Researcher: The target is a phosphate ABC transporter substrate-binding protein from Glaciecola sp., possibly one domain of it: MPLVLAVHQDNEISSLDKKDVIDIYMGRYSTFPNGQIAKPVDFPTNSIERTTFYQALVGKTERKINAYWSRLLFSGRATPPLEASSKQAVIDLLGESTLIYIHKGDITKEMKIVYQL

The starting binder is a nanobody: QVQLVESGGGLVQAGGSLRLSCAASGITFSNKLMAWYRQDPGKQRALVARIYNEYIIDYDDSVKGRFTISRDNAKNTVHLQMNSLKPEDTAVYYCNALLLYEGENYWGQGTQVTVSS

With each chain numbered sequentially, where do they meet?

Modeller: Binder CDR2 meets the target's helical N66, S70, L73 and F74, along with loop residues including T45 and N46. All three CDRs reach the target loop from T79 to E83. The structures and binding changes here are computed predictions, not measurements. Each variant is compared with the template, the best design so far.

Researcher: Take S to Y at position 30 and M to L at position 34, in CDR1. Neither original residue steadily touches the target. How does predicted affinity change?

Modeller: It rises, and this variant becomes the template. Y30 lies against target E83, A84 and S85, hydrogen bonding to the backbone of the last two. L34 makes no steady contact. The ring's longer reach may help, but the substitutions are not separated.

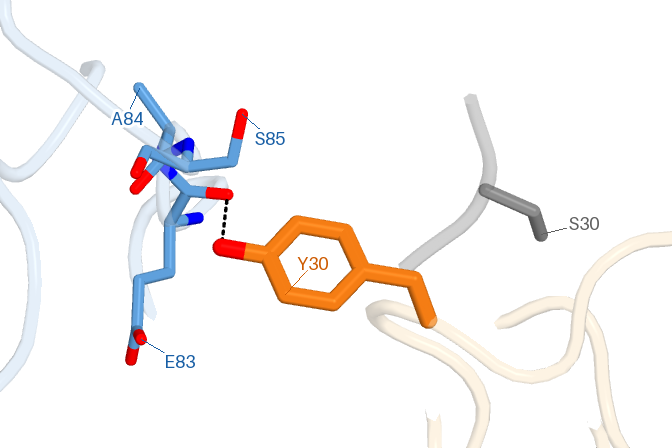
S to Y at position 30 beside target E83, A84 and S85, with the old side chain gray, the new orange and the target blue. Here and below, any dashes link polar atoms that lie close in one sampled model; the text counts only contacts that most of the models share.

Researcher: In CDR2, Y52 rests on target L73 and P80, while Y55 touches T45 and N66 and hydrogen bonds to N46. Do Y to S at position 52 and Y to Q at position 55 weaken predicted binding?

Modeller: Yes, greatly. No reliable binding arrangement emerges. Losing both rings probably removes too much packing surface.

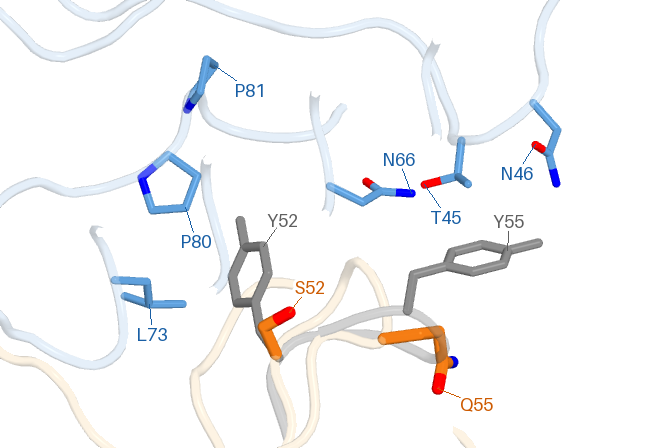
Y to S at position 52 and Y to Q at position 55, overlaid on the template pose near target N46, L73 and P80.

Researcher: Binder D58 touches target F74. Y101, in CDR3, contacts T79 and L82 and bonds to the P80 and L82 backbone. Do D to Y at position 58 and Y to L at position 101 outperform the template in predicted binding?

Modeller: No, they underperform. Y58 meets target L73 and F74, and L101 meets K39. The binder shifts, gaining contacts through L47 and R50 but losing Y30's hold on E83 and A84. More helix contact apparently fails to offset the loosened loop.

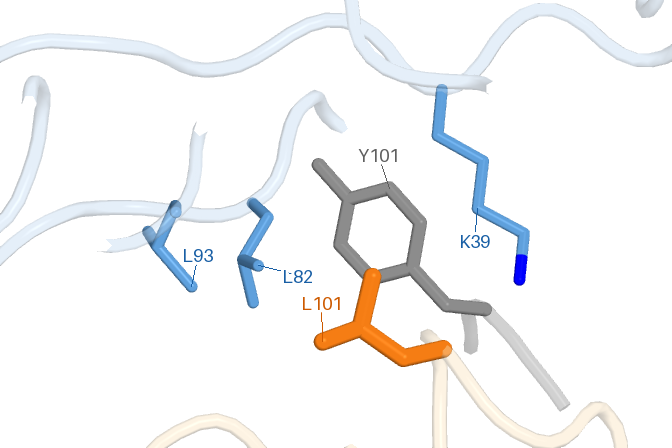
Y to L at position 101 near target K39 and L82, with the old binder overlaid on the new pose.

Researcher: Binder L33 grazes target F74, and I56 sits against N66, S70 and F74. Is predicted complex formation favoured by L to F at position 33 with I to F at position 56?

Modeller: It is strongly disfavoured, with no dependable pose. Either ring could crowd the target helix.

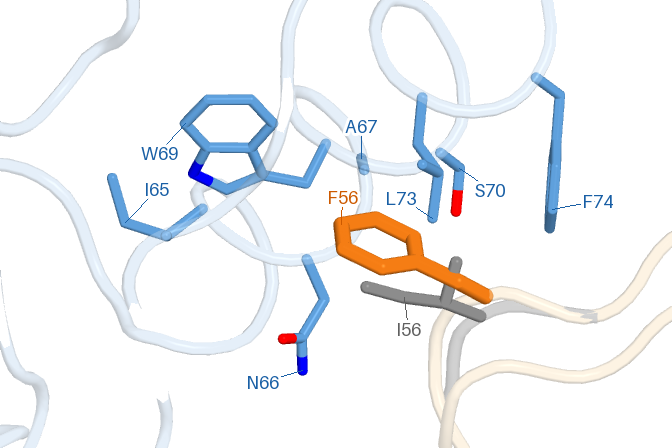
I to F at position 56, overlaid on the template pose near target N66, S70 and F74.

Researcher: Binder Y30 holds target E83 to S85, while R50, in CDR2, lies against F74 and bonds to its backbone. Are Y to S at position 30 and R to Y at position 50 expected to improve binding?

Modeller: No, predicted binding is much worse, and the binder's placement is uncertain. Serine lacks the ring's reach, and tyrosine may not reproduce arginine's backbone bond.

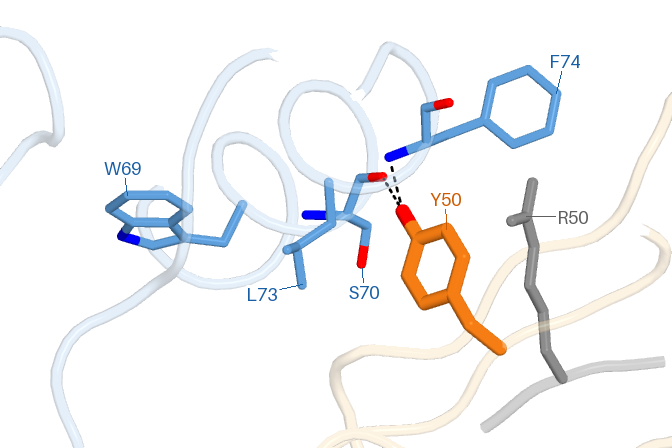
R to Y at position 50 near target L73 and F74.

Researcher: Binder L33 skims target F74, and Y101 grips the T79 to L82 stretch. What happens to predicted affinity with L to Q at position 33 and Y to G at position 101?

Modeller: It falls sharply, with no trustworthy pose. Glycine removes a side chain and may loosen CDR3, while glutamine brings polarity beside a hydrophobic patch.

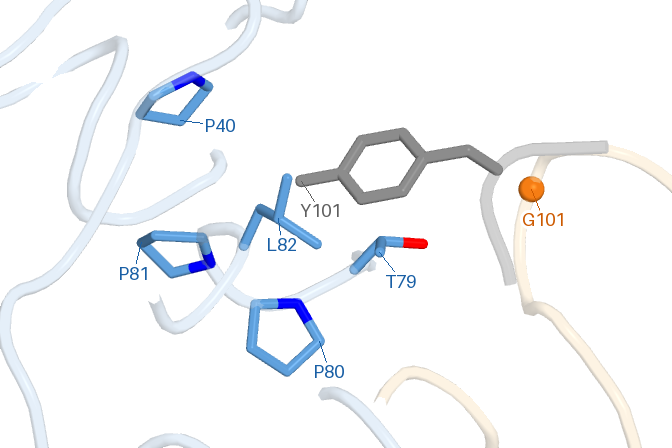
Y to G at position 101, overlaid on the template pose near target T79, P80 and L82.

Researcher: Does R to W at position 50 alone, replacing the residue that bonds to target F74, make the modelled binder less effective?

Modeller: Yes, far less, and it finds no convincing placement. Both aromatic replacements accompany large losses, suggesting this spot needs arginine's flexible reach and hydrogen bond donors.

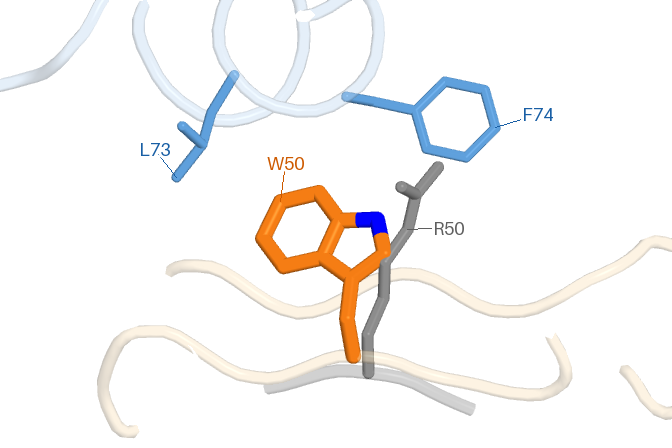
R to W at position 50 near target L73 and F74.

Researcher: Binder Y52 covers target L73 and P80, and Y55 meets T45, N46 and N66. Are Y to G at position 52 and Y to M at position 55 predicted to beat the template?

Modeller: No, they fall far short, without a credible pose. Methionine is hydrophobic but cannot replace a hydroxyl's bond, and glycine probably leaves a gap. Which loss matters more is unresolved.

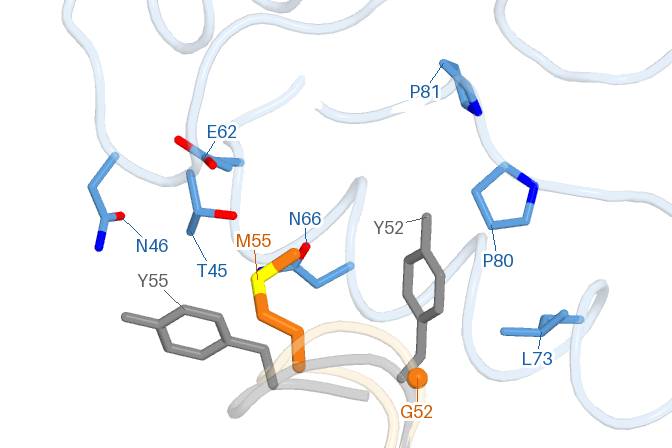
Y to G at position 52 and Y to M at position 55, overlaid on the template pose near target N46, L73 and P80.

Researcher: Binder L33 brushes target F74, and N53, in CDR2, only just reaches T45 and E83. Do L to F at position 33 and N to L at position 53 favour the modelled complex?

Modeller: They strongly disfavour it, leaving the pose uncertain. Such light contacts explain little, though F33 may be too bulky or L53 ill suited to polar neighbours.

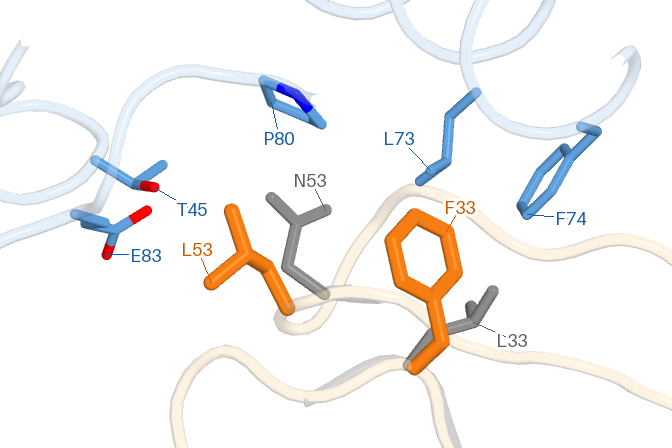
L to F at position 33 and N to L at position 53, overlaid on the template pose near target T45, F74 and E83.

Researcher: Is Y to F at position 52, the ring against target L73 and P80, expected to make the binder stick better?

Modeller: Yes, predicted binding improves, making this the template. F52 keeps both contacts and adds target E83, to which binder N53 now hydrogen bonds. Binder I56 loses S70, and Y101 loses its bond to L82. This largely hydrophobic spot seems to prefer the ring without its hydroxyl.

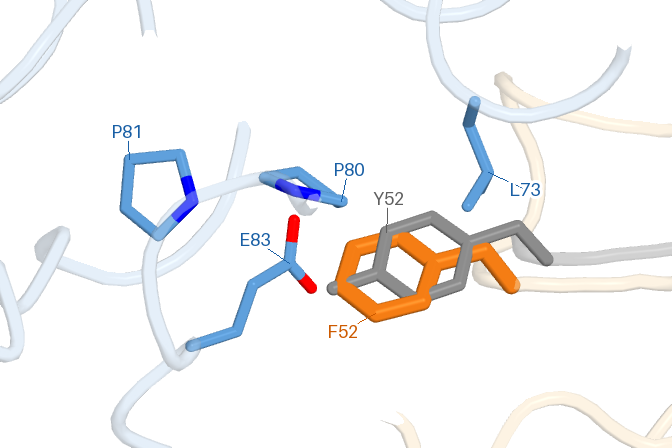
Y to F at position 52 beside target L73, P80 and E83.

Researcher: Binder Y101 now touches target K39, T79 and L82 and bonds to the P80 backbone. E104, also in CDR3, has no steady partner. How does predicted affinity respond to Y to R at position 101 and E to V at position 104?

Modeller: It rises, and both enter the template. R101 touches only target T79, and V104 has no steady contact, so the contacts don't explain the gain.

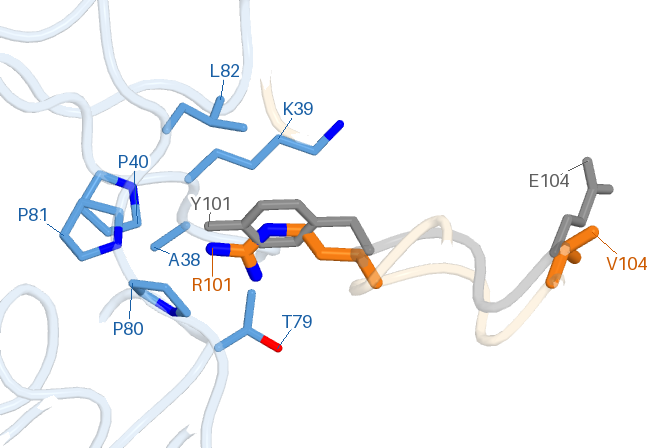
Y to R at position 101 and E to V at position 104 near target K39, T79 and L82.

Researcher: Binder N53 bonds to target E83, and L100, in CDR3, sits against L73 and T79. Do N to L at position 53 and L to F at position 100 weaken predicted binding?

Modeller: Yes, severely, with no reliable pose. Leucine's side chain cannot hydrogen bond to E83, and phenylalanine may fit poorly.

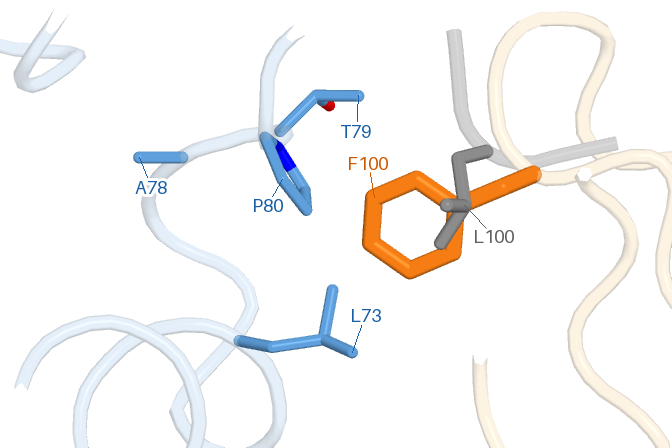
L to F at position 100 near target L73, T79 and P80.

Researcher: Binder Y30 lies along target E83 to S85 with backbone bonds, and D58 touches F74. Do Y to H at position 30 and D to L at position 58 outperform the template in the predictions?

Modeller: No, they do far worse. H30 keeps only the bond to target E83. L58 still touches F74, but binder R50 and I56 stop packing there, with I56 gaining W69 and L73. Disturbed packing around F74 may contribute.

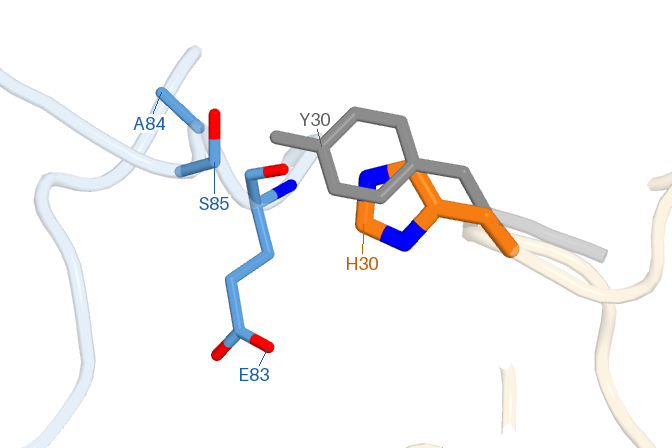
Y to H at position 30 beside target E83, A84 and S85.

Researcher: Binder Y30 has those same loop contacts, and I56 touches target N66 and F74. Is predicted complex formation favoured by Y to N at position 30 and I to L at position 56?

Modeller: It is favoured, giving a new template. N30 has no steady contact, so the tyrosine's contacts are dispensable here. L56 spans target N66, W69, S70, L73 and F74, and binder R101 gains L82. Leucine branches farther from the backbone than isoleucine and plausibly fits this helix better, though it is not isolated.

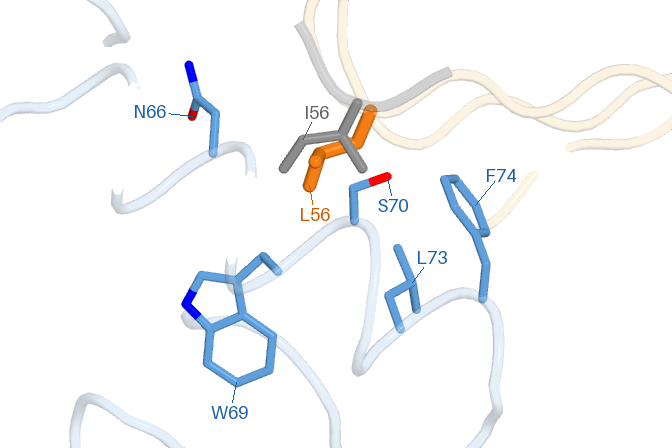
I to L at position 56 against target N66, W69, S70, L73 and F74.

Researcher: Does L to F at position 100 alone, against target L73 and T79, improve predicted binding?

Modeller: No, it makes it much worse. F100 keeps both partners, but binder R101 loses T79 and its P80 backbone bond, and N53 stops packing against E83. The larger ring probably disturbs its neighbours' fit.

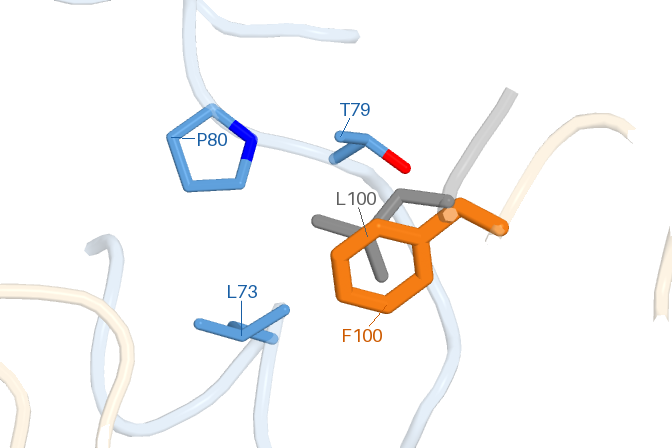
L to F at position 100 beside target L73, T79 and P80.

Researcher: Binder D58 touches target F74, and R101 contacts T79 and L82 and bonds to the P80 backbone. How does predicted affinity change with D to F at position 58 and R to K at position 101?

Modeller: It drops steeply, with no dependable pose. Lysine keeps the charge but not arginine's bonding geometry. Alternatively, losing D58 may be the cost, as in other variants that replace it.

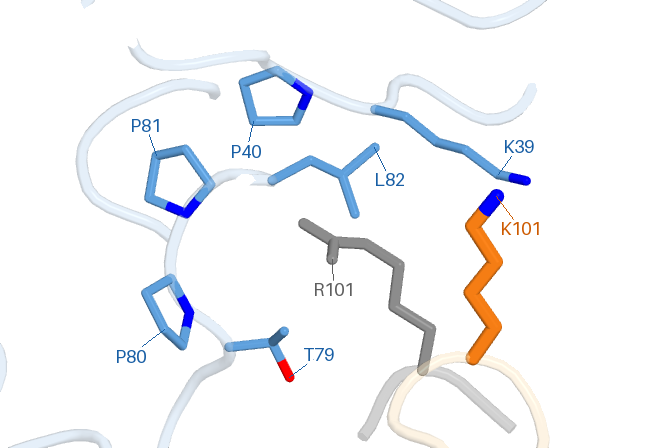
R to K at position 101, overlaid on the template pose near target T79, P80 and L82.

Researcher: Binder L56 spans the target helix from N66 to F74, and R101 holds T79, P80 and L82. Do L to W at position 56 and R to E at position 101 make the modelled binder less effective?

Modeller: Yes, much less, and its placement is unclear. Tryptophan may be too large, and glutamate's side chain cannot donate a bond to a backbone carbonyl.

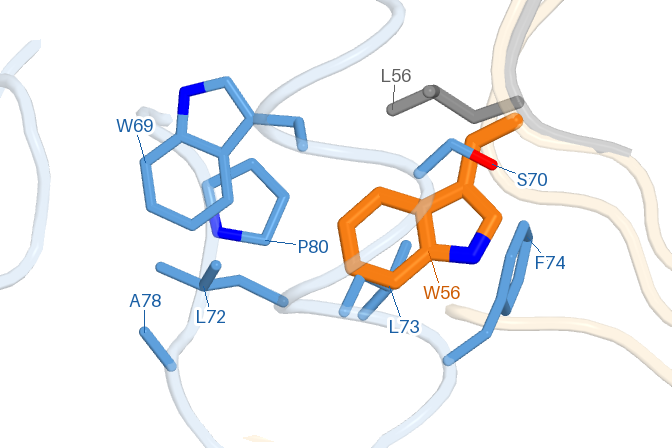
L to W at position 56, overlaid on the template pose near target W69, L73 and F74.

Researcher: With those same helix and loop contacts in the template, are L to I at position 56 and R to Y at position 101 predicted to outperform it?

Modeller: No, they underperform. I56 touches only target N66 and F74. Y101 meets K39, T79 and L82 without the P80 bond. Either loss could account for the decline.

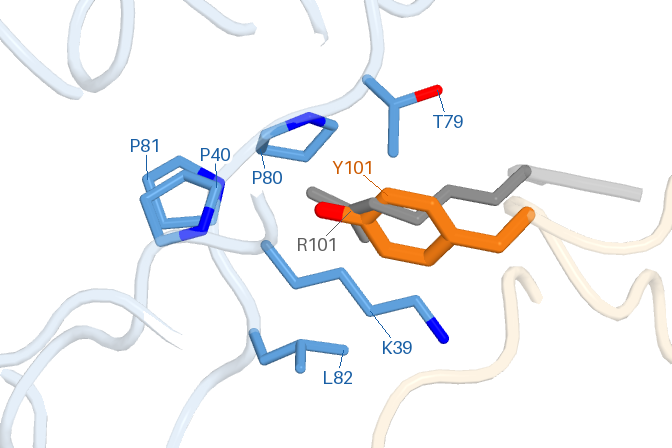
R to Y at position 101 near target K39, T79, P80 and L82.

Researcher: Which design is best overall?

Modeller: The one carrying N30, L34, F52, L56, R101 and V104, predicted to bind far better than the start, with a confidently modelled interface: QVQLVESGGGLVQAGGSLRLSCAASGITFNNKLLAWYRQDPGKQRALVARIFNEYLIDYDDSVKGRFTISRDNAKNTVHLQMNSLKPEDTAVYYCNALLLREGVNYWGQGTQVTVSS

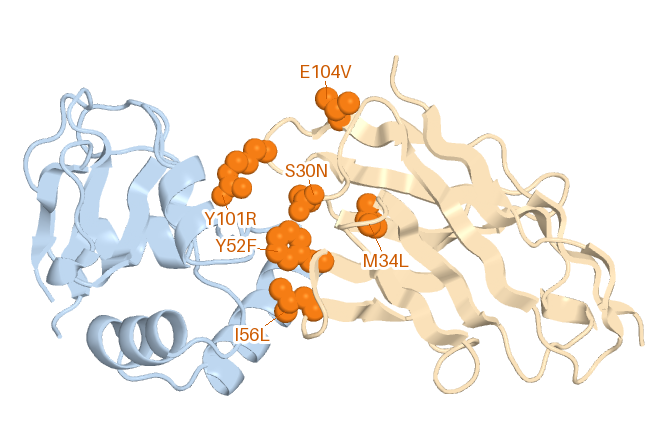
The final complex, with the target pale blue, the binder pale orange and side chains differing from the start as orange spheres.

Researcher: What does this target want from a binder?

Modeller: The predictions favour closely fitted hydrophobic side chains around target L73, F74 and P80: phenylalanine at binder position 52 and leucine at 33, 56 and 100. Around these, they favour hydrogen bonds from binder R50 to the F74 backbone, N53 to E83, Y55 to N46 and R101 to the P80 backbone, with D58 kept beside F74.

Single substitutions support F52, R50 and L100 most directly, while the other preferences rest on paired changes. The predictions argue against aromatic rings at 33, 50, 56 and 100, hydrophobic replacements at 53 and 58, and removing the rings at 52 and 55 together.